Side-chain replacements in a minibinder designed against FliS

The target was the flagellar secretion chaperone FliS from Endozoicomonas.

Target sequence: MANSAAVNAYSKVQGGIAAEVATPQKLVQLLFSALMKDLHQARGFMERKQRREKAQCIDKALDILITLNSSIDMQAGGEISANLRALYQYCMQGLIQSNAQDDTNKLEEVIGLMGEIKSAWDAISDGSEVTDEKS

Starting binder sequence: SRRRFRRPRRRLRRIFRRHFSNPSLLRLADILVDIADDDDFPASDEEIFAAFGTLWALADPALAPIAAFYFEEFEDDPDAVEEFGDALEEFFEQ

Backbone model:
Amino acid sequence: MANSAAVNAYSKVQGGIAAEVATPQKLVQLLFSALMKDLHQARGFMERKQRREKAQCIDKALDILITLNSSIDMQAGGEISANLRALYQYCMQGLIQSNAQDDTNKLEEVIGLMGEIKSAWDAISDGSEVTDEKS
Amino acid sequence: SRRRFRRPRRRLRRIFRRHFSNPSLLRLADILVDIADDDDFPASDEEIFAAFGTLWALADPALAPIAAFYFEEFEDDPDAVEEFGDALEEFFEQ
């Protein structure tokens, strides 16, 4: 009984505070922002030949791509989700190869592809307002 | 404000690993802790705390109100994250 009352009290407090819960769209935007930051940092470390720091940034980027891949149902359905999954997997393979071979061209390719996907996601997530204003 | 996540970061990761069995949720939690520890990340404290709120709701909806209560206290109480850890342990012992 006391535990049930405490849970109910927290539920009522959550109702007033839970306006602070991120939407799935906002969560995915944060993940894309973190991904791009890690990729840009990895590019910088690769250019400066700081191999350990580069690998740490690529490992973080891979974790974010895995998370994005596992949350595709929140992002898209049907044929779009299959294409998106293939793109995430391609980029993960590209980062693994870029890290092992210090391949700056492959890293730049991944940055470009993920940048395009982030831009499309931002437009879709805010899209009715952003798209309408641009038109 | 983000400095408050640096010291308890190890405890939160430990609690997540002990009680979250879903590898995808563990990975998300680790990413969010890294974001919160990054003073230069381009998001407000409120956006980051809201992302943790989504993590709790995905893990177990009953966790969200507990986390929301302690987020209210994080700004004013340096022990709030430790108290949150204690509340999480108590919740999982149910």

All structures and changes in binding described here were predicted by computation, and none was measured experimentally.

(1) Asp38→Trp + Glu46→His ranked far worse than the starting design, the first incumbent. Binder Asp38, in a loop, had formed a salt bridge with target Lys37, whereas Glu46 in helix 3 had no steady partner. The mutant could not be placed reliably on the target. Exchanging the lysine's polar partner for a bulky indole was a plausible cause, although the replacements were not tested separately.

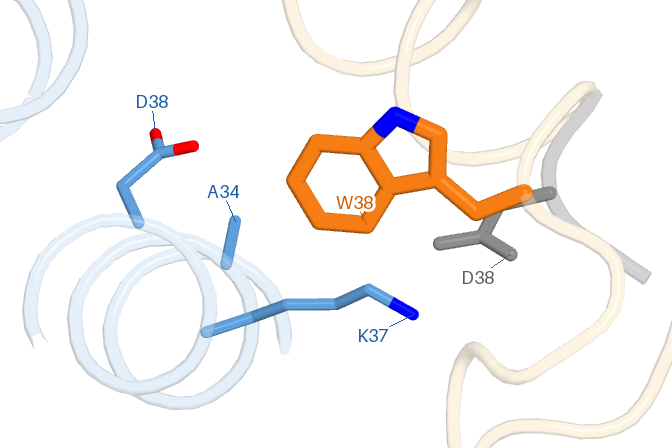
Asp38→Trp near target Ala34, Lys37 and Asp38, with the old side chain in gray, the new one in orange and target residues in blue. In every panel, a dashed line is a polar contact in that particular model; the discussion ignores those that don't recur across predictions.

(2) Leu32→Met + Ile35→Asn was strongly disfavored by the calculation. In binder helix 2, Ile35 had rested against target Ala34, and Leu32 had grazed target Leu27. No dependable complex emerged, perhaps because the amide of asparagine was a poor match for a nonpolar surface.

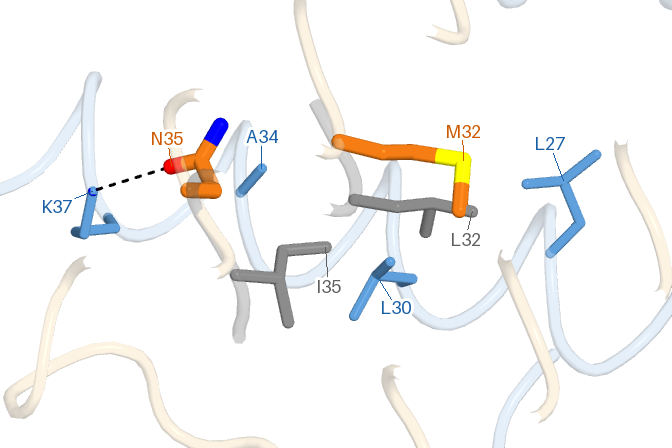
Ile35→Asn and Leu32→Met with target Leu27, Leu30, Ala34 and Lys37.

(3) Ile31→Tyr + Glu47→Trp came out far behind in the prediction. Binder Ile31 had nestled among target Leu31, Ile64 and Thr67, while Glu47 in helix 3 had lain along target Lys26 and paired with its charge. The mutant's position was uncertain. Tyrosine may have crowded the first site, and tryptophan could not supply a salt bridge at the second.

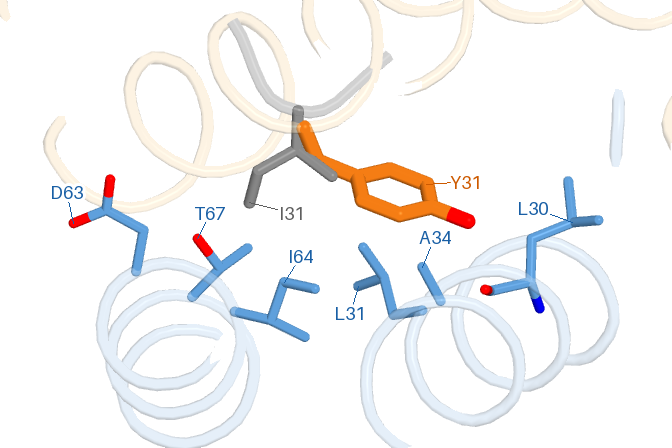
Ile31→Tyr, laid onto the earlier design's pose, with target Leu30, Leu31, Ala34, Asp63, Ile64 and Thr67.

(4) Arg27→His + Glu47→Gln had much lower predicted affinity. Binder Arg27 in helix 2 had contacted target Ile66 and formed a salt bridge with target Asp63. Both replacements exchanged a charged residue for a largely neutral one, so the failure to find a reliable pose may have reflected the loss of ion pairing with target Asp63, Lys26 or both.

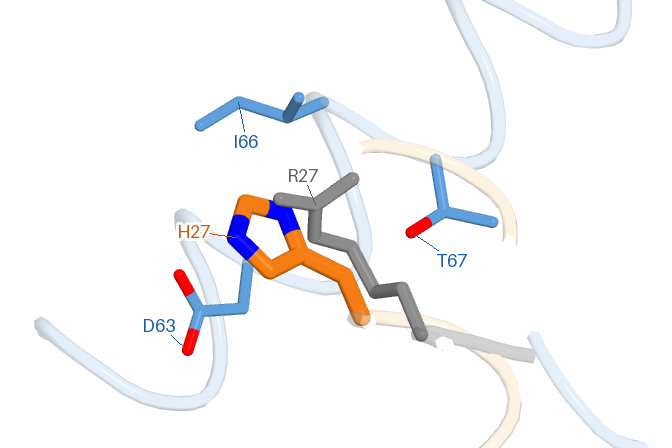
Arg27→His beside target Asp63, Ile66 and Thr67.

(5) Ala43→Leu + Ile66→Val was a much poorer predicted binder. Ala43, in a binder loop, had only brushed target Leu30, and binder Ile66 in helix 4 had no consistent target contact. The mutant had no well-defined placement, a result these sparse contacts did not explain.

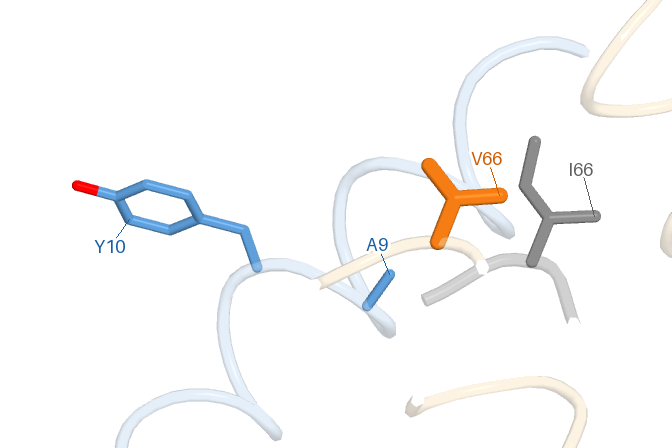
Binder Ile66→Val with target Ala9 and Tyr10.

(6) Ile31→Val + Gly53→Ala + Ile66→Met + Phe69→Leu ranked worse. The shorter binder Val31 kept contact with target Ile64 but no longer reached Leu31 or Thr67. Binder position 53 traded a glancing contact with target Val21 for one with Ala22, and positions 66 and 69 still lacked steady partners. The pose shifted, bringing binder Leu28 against target Leu31, and binder Ile35 and Phe41 against target Leu30. However, binder Arg27 and Ala50 lost their packing against target Asp63 and Glu20, respectively, and the salt bridge to target Lys26 broke. Underfilling the site around position 31 may have contributed.

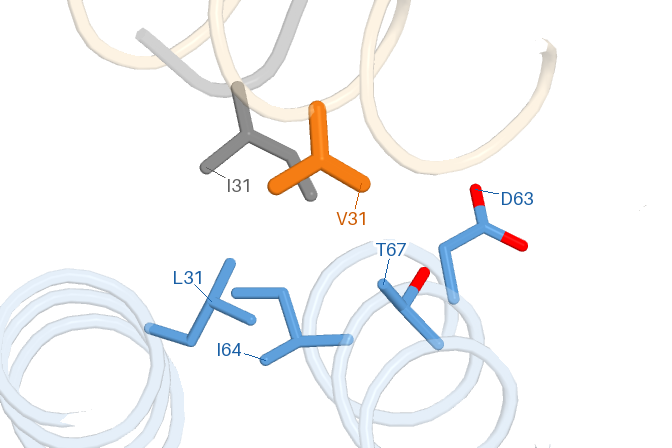
Ile31→Val among target Leu31, Asp63, Ile64 and Thr67.

(7) Phe41→Met + Ala50→His + Thr54→Phe + Ile66→Trp ranked far below the incumbent. Binder Phe41 had covered target Ser33 and Ala34. In helix 3, binder Ala50 had lain against target Glu20, Val21 and Ala22, with a backbone-to-backbone hydrogen bond to Ala22, whose backbone also bonded to binder Thr54. Binder Ile66 had no steady contact. The mutant's pose was unresolved. Phenylalanine lacked the hydroxyl of Thr54, but that loss was only one of several possible causes.

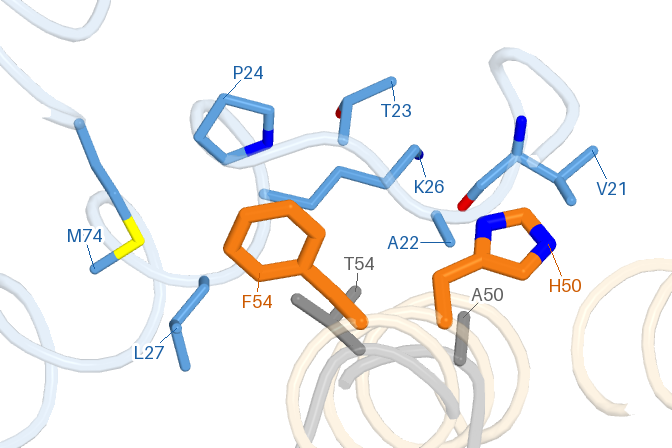
Thr54→Phe and Ala50→His with target Val21, Ala22, Thr23, Pro24, Lys26, Leu27 and Met74.

(8) Ser24→Leu + Arg27→Ile + Ile31→Met + Ile66→Trp gave a large drop in predicted affinity. The first three replacements ran along one face of binder helix 2, where Ser24 had skimmed target Ser70, Arg27 had paired with target Asp63, and Ile31 had filled the site beside target Ile64. No credible pose was obtained, possibly because this face lost polar groups while its central hydrophobic side chain changed shape.

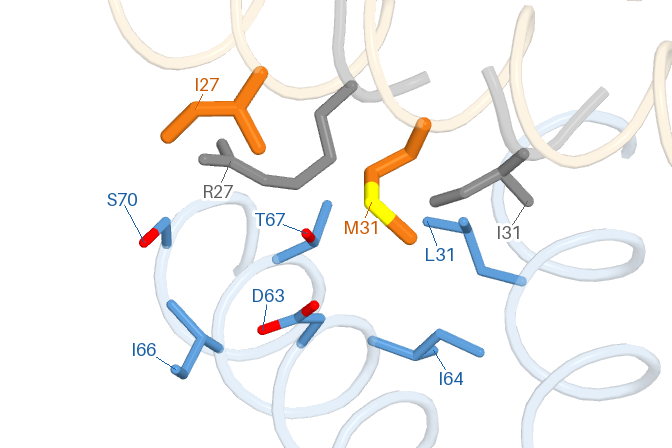
Ile31→Met and Arg27→Ile with target Leu31, Asp63, Ile64, Ile66, Thr67 and Ser70.

(9) Ala68→Pro + Tyr70→Ile came out behind the incumbent. In binder helix 4, Ala68 had lightly touched target Ile17, whereas Pro68 lay against target Ala19 and Val21. Neither residue at binder position 70 held a steady contact. The pose moved, and binder Ala50 parted from target Glu20. Proline, which cannot donate a backbone hydrogen bond, may have distorted the helix enough to offset its new contacts.

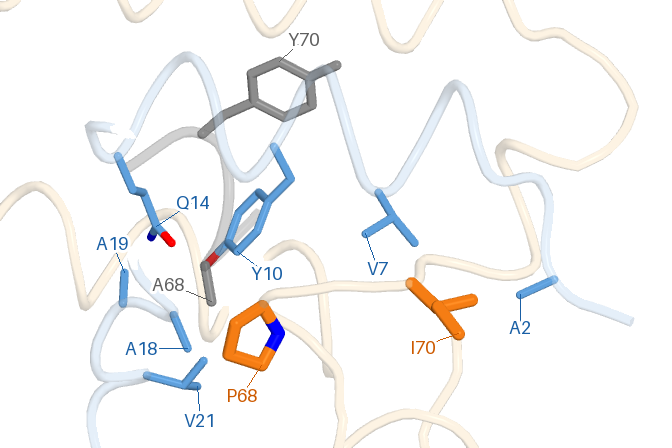
Ala68→Pro and Tyr70→Ile, with the old binder laid onto the new pose, near target Ala2, Val7, Tyr10, Gln14, Ala18, Ala19 and Val21.

(10) Ser24→Glu + Glu72→Ala ranked better and became the incumbent. Binder Glu24 lay against target Ser70, which the shorter serine had only skimmed. In helix 4, binder Glu72 had grazed target Ile17, and Ala72 made no lasting contact. The gain could have come from the longer polar side chain at 24, from removing a carboxylate beside a hydrophobic target residue, or from both.

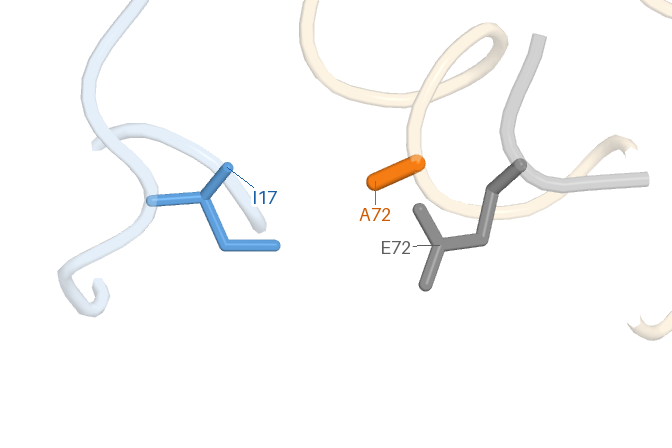
Glu72→Ala beside target Ile17.

(11) Arg27→His + Leu32→Val was heavily disfavored relative to the new incumbent. There, binder Arg27 lay against target Asp63 and Ile66, though without a steady salt bridge, and Leu32 had no regular partner. The mutant could not be positioned with confidence. His27 had also been present in mutant 4, which suggested, without proving, that the site needed the reach of arginine.

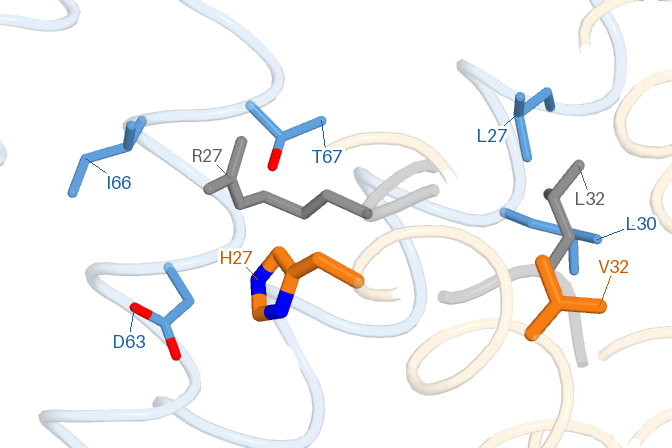
Arg27→His and Leu32→Val with target Leu27, Leu30, Asp63, Ile66 and Thr67.

(12) Glu24→Pro + Arg27→Asp ranked much worse. The incumbent's contacts with target Ser70, Asp63 and Ile66 gave way to an indeterminate pose. Binder Asp27 would have put a short, negative side chain near target Asp63, and Pro24 offered no polar side chain to target Ser70. Either change could have been costly.

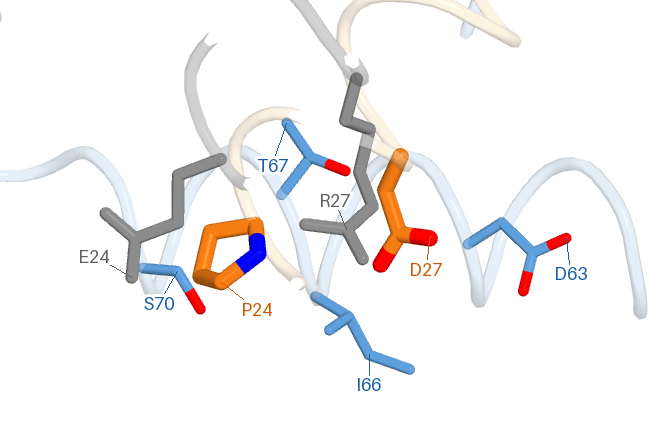
Arg27→Asp and Glu24→Pro with target Asp63, Ile66, Thr67 and Ser70.

(13) Ile35→Val + Glu46→Lys + Ala68→Ile + Glu83→Tyr was a far poorer predicted binder. Binder Val35 met target Leu30 instead of Ala34, and the larger Ile68 met target Val13, Ala18 and Val21 instead of Ala19. Binder positions 46 and 83 lost faint contacts with target Glu20 and Ala5, respectively. In the shifted pose, binder Leu28 gained target Leu31 and Thr67, but Ala50 lost both its packing and its hydrogen bond with target Ala22, and the bond from Thr54 moved to the backbone of target Val21. As in mutant 9, a larger residue at 68 may have displaced the binder.

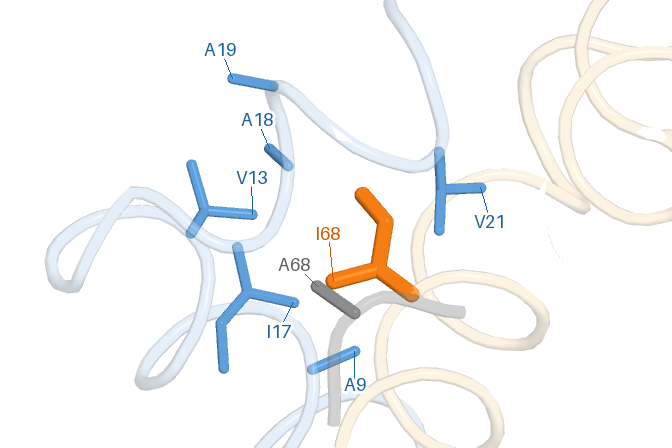
Ala68→Ile with target Ala9, Val13, Ile17, Ala18, Ala19 and Val21.

(14) Glu24→Phe + Asp34→Gly fell far behind in the prediction. Binder Phe24 spread across target Thr67, Ser70 and Ser71, while Gly34 gave up a marginal contact with target Lys60. Binder Arg27 and Leu28 gained target Thr67, and Leu28 also reached target Leu31. Elsewhere, the backbone bond between binder Ala50 and target Ala22 disappeared, and binder Pro65 and Ala68 left target Val13 and Ala19, respectively. The aromatic ring may have suited the hydroxyl-rich patch poorly despite its broader contact, or glycine may have destabilized helix 2.

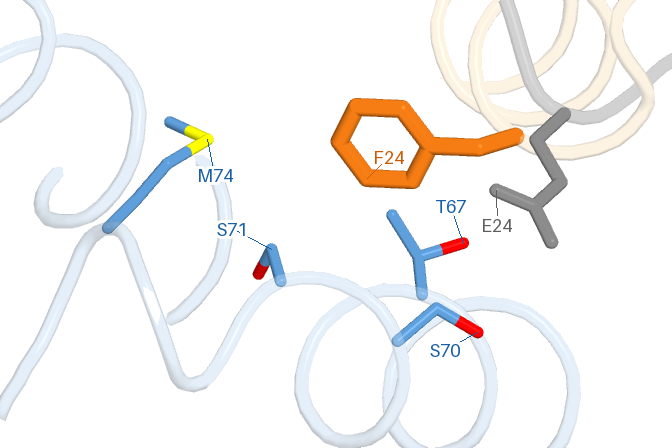
Glu24→Phe, with the old binder laid onto the new pose, beside target Thr67, Ser70, Ser71 and Met74.

(15) Ala50→Phe + Val81→Pro had higher predicted affinity and replaced the incumbent. Binder Ala50 had contacted target Glu20 and Ala22, whereas Phe50 lay against Glu20, Val21 and Lys26, without the backbone bond to Ala22. Binder position 81 in helix 5 had no steady contact before or after. Binder Leu28 and Leu32 gained target Leu31 and Leu27, respectively, Thr54 switched its bond to the target Val21 backbone, and Pro65 and Ala68 lost their helix-4 contacts with target Val13 and Ala19. The ring probably helped by covering the valine and the aliphatic parts of the charged side chains, although an indirect effect of Pro81 was not excluded. Mutants 13 and 14 had also lost the Ala22 bond, so that loss alone did not decide the outcome.

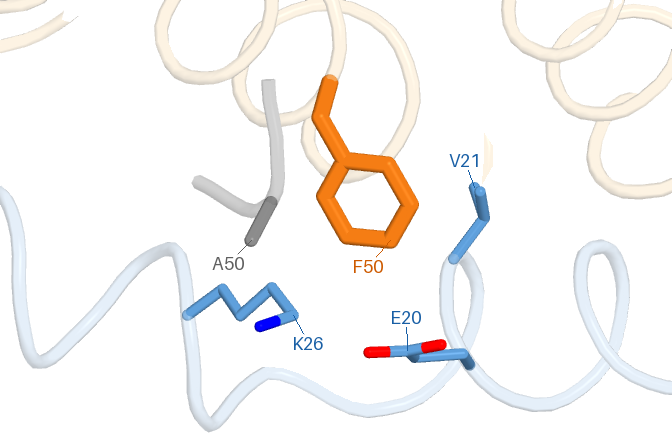
Ala50→Phe, with the old binder laid onto the new pose, beside target Glu20, Val21 and Lys26.

(16) Ile31→Thr + Ile35→Tyr was disfavored by a wide margin. Binder Thr31 hydrogen-bonded to target Thr67 but lost the contact with Ile64. Binder Tyr35 kept target Ala34, exchanged Leu30 for Ile64 and hydrogen-bonded to target Asp38, while binder Arg27 gained target Thr67. The new polar bonds apparently did not compensate for disturbing the fit of the two isoleucines.

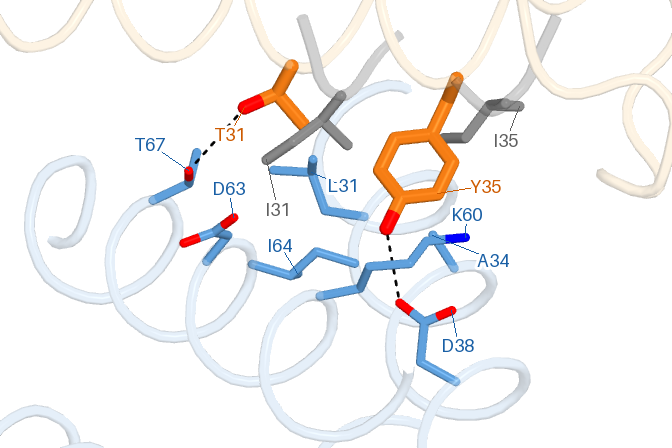
Ile35→Tyr and Ile31→Thr with target Leu31, Ala34, Asp38, Lys60, Asp63, Ile64 and Thr67.

(17) Glu24→Thr + Asp38→Gln + Asp40→Glu + Phe69→Tyr came out ahead and was retained. Binder Thr24 added a hydrogen bond to target Ser70 and a contact with Ser71. Binder Gln38 replaced the salt bridge to target Lys37 with a hydrogen bond, and Glu40 lost a slight contact with that lysine. Binder Tyr69 lay against target Tyr10 and Val13, whereas Phe69 had merely brushed Gln14. Binder Ile31 regained target Leu31 and Thr67, and Glu47 again lay along target Lys26, while Arg27 left target Ile66 and Phe41 left target Leu30. A compact hydroxyl side chain at 24 and firmer aromatic packing at 69 were plausible contributors, but neither was isolated.

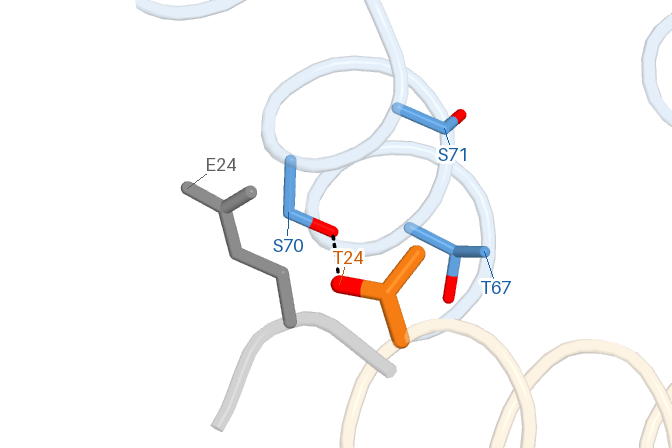
Glu24→Thr beside target Thr67, Ser70 and Ser71.

Mutant 17 was the best design overall and ranked far better than the start, with a confidently predicted interface. It carried Ser24→Thr + Asp38→Gln + Asp40→Glu + Ala50→Phe + Phe69→Tyr + Glu72→Ala + Val81→Pro.

Final binder sequence: SRRRFRRPRRRLRRIFRRHFSNPTLLRLADILVDIADQDEFPASDEEIFFAFGTLWALADPALAPIAAYYFAEFEDDPDAPEEFGDALEEFFEQ

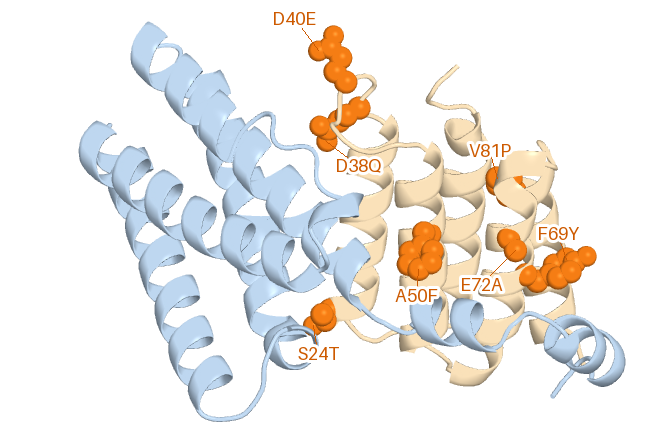
The final complex, with the target in pale blue, the binder in pale orange and side chains differing from the start as orange spheres.

The predictions favored an aliphatic face on binder helix 2, with Leu28, Ile31, Leu32 and Ile35 covering target Leu27, Leu30, Leu31, Ala34, Ile64 and Thr67. Polar binder residues bordered it: Thr24 and Arg27 hydrogen-bonded to target Ser70, Gln38 bonded to target Lys37, and Glu47 formed a salt bridge with target Lys26. Aromatic binder residues were favored at Phe41 over target Ser33, Ala34 and Lys37, at Phe50 between target Val21 and Lys26, and at Tyr69 beside target Tyr10, which binder Pro65, Ile66 and Tyr70 also contacted. Small side chains suited binder position 54, where threonine bonded to the target Val21 backbone, and position 68, where alanine lay against target Ile17 and Ala18.

The calculation disfavored every mutant that replaced binder Arg27, Ile31, Ile35, Glu47, Ile66 or Ala68, as well as those with a nonpolar residue at 24 or tryptophan at 38. Because replacements always came in combination, these preferences remained inferences. Added contacts did not by themselves raise predicted affinity, and the favored designs kept the helix 2 isoleucines while adjusting the residues around them.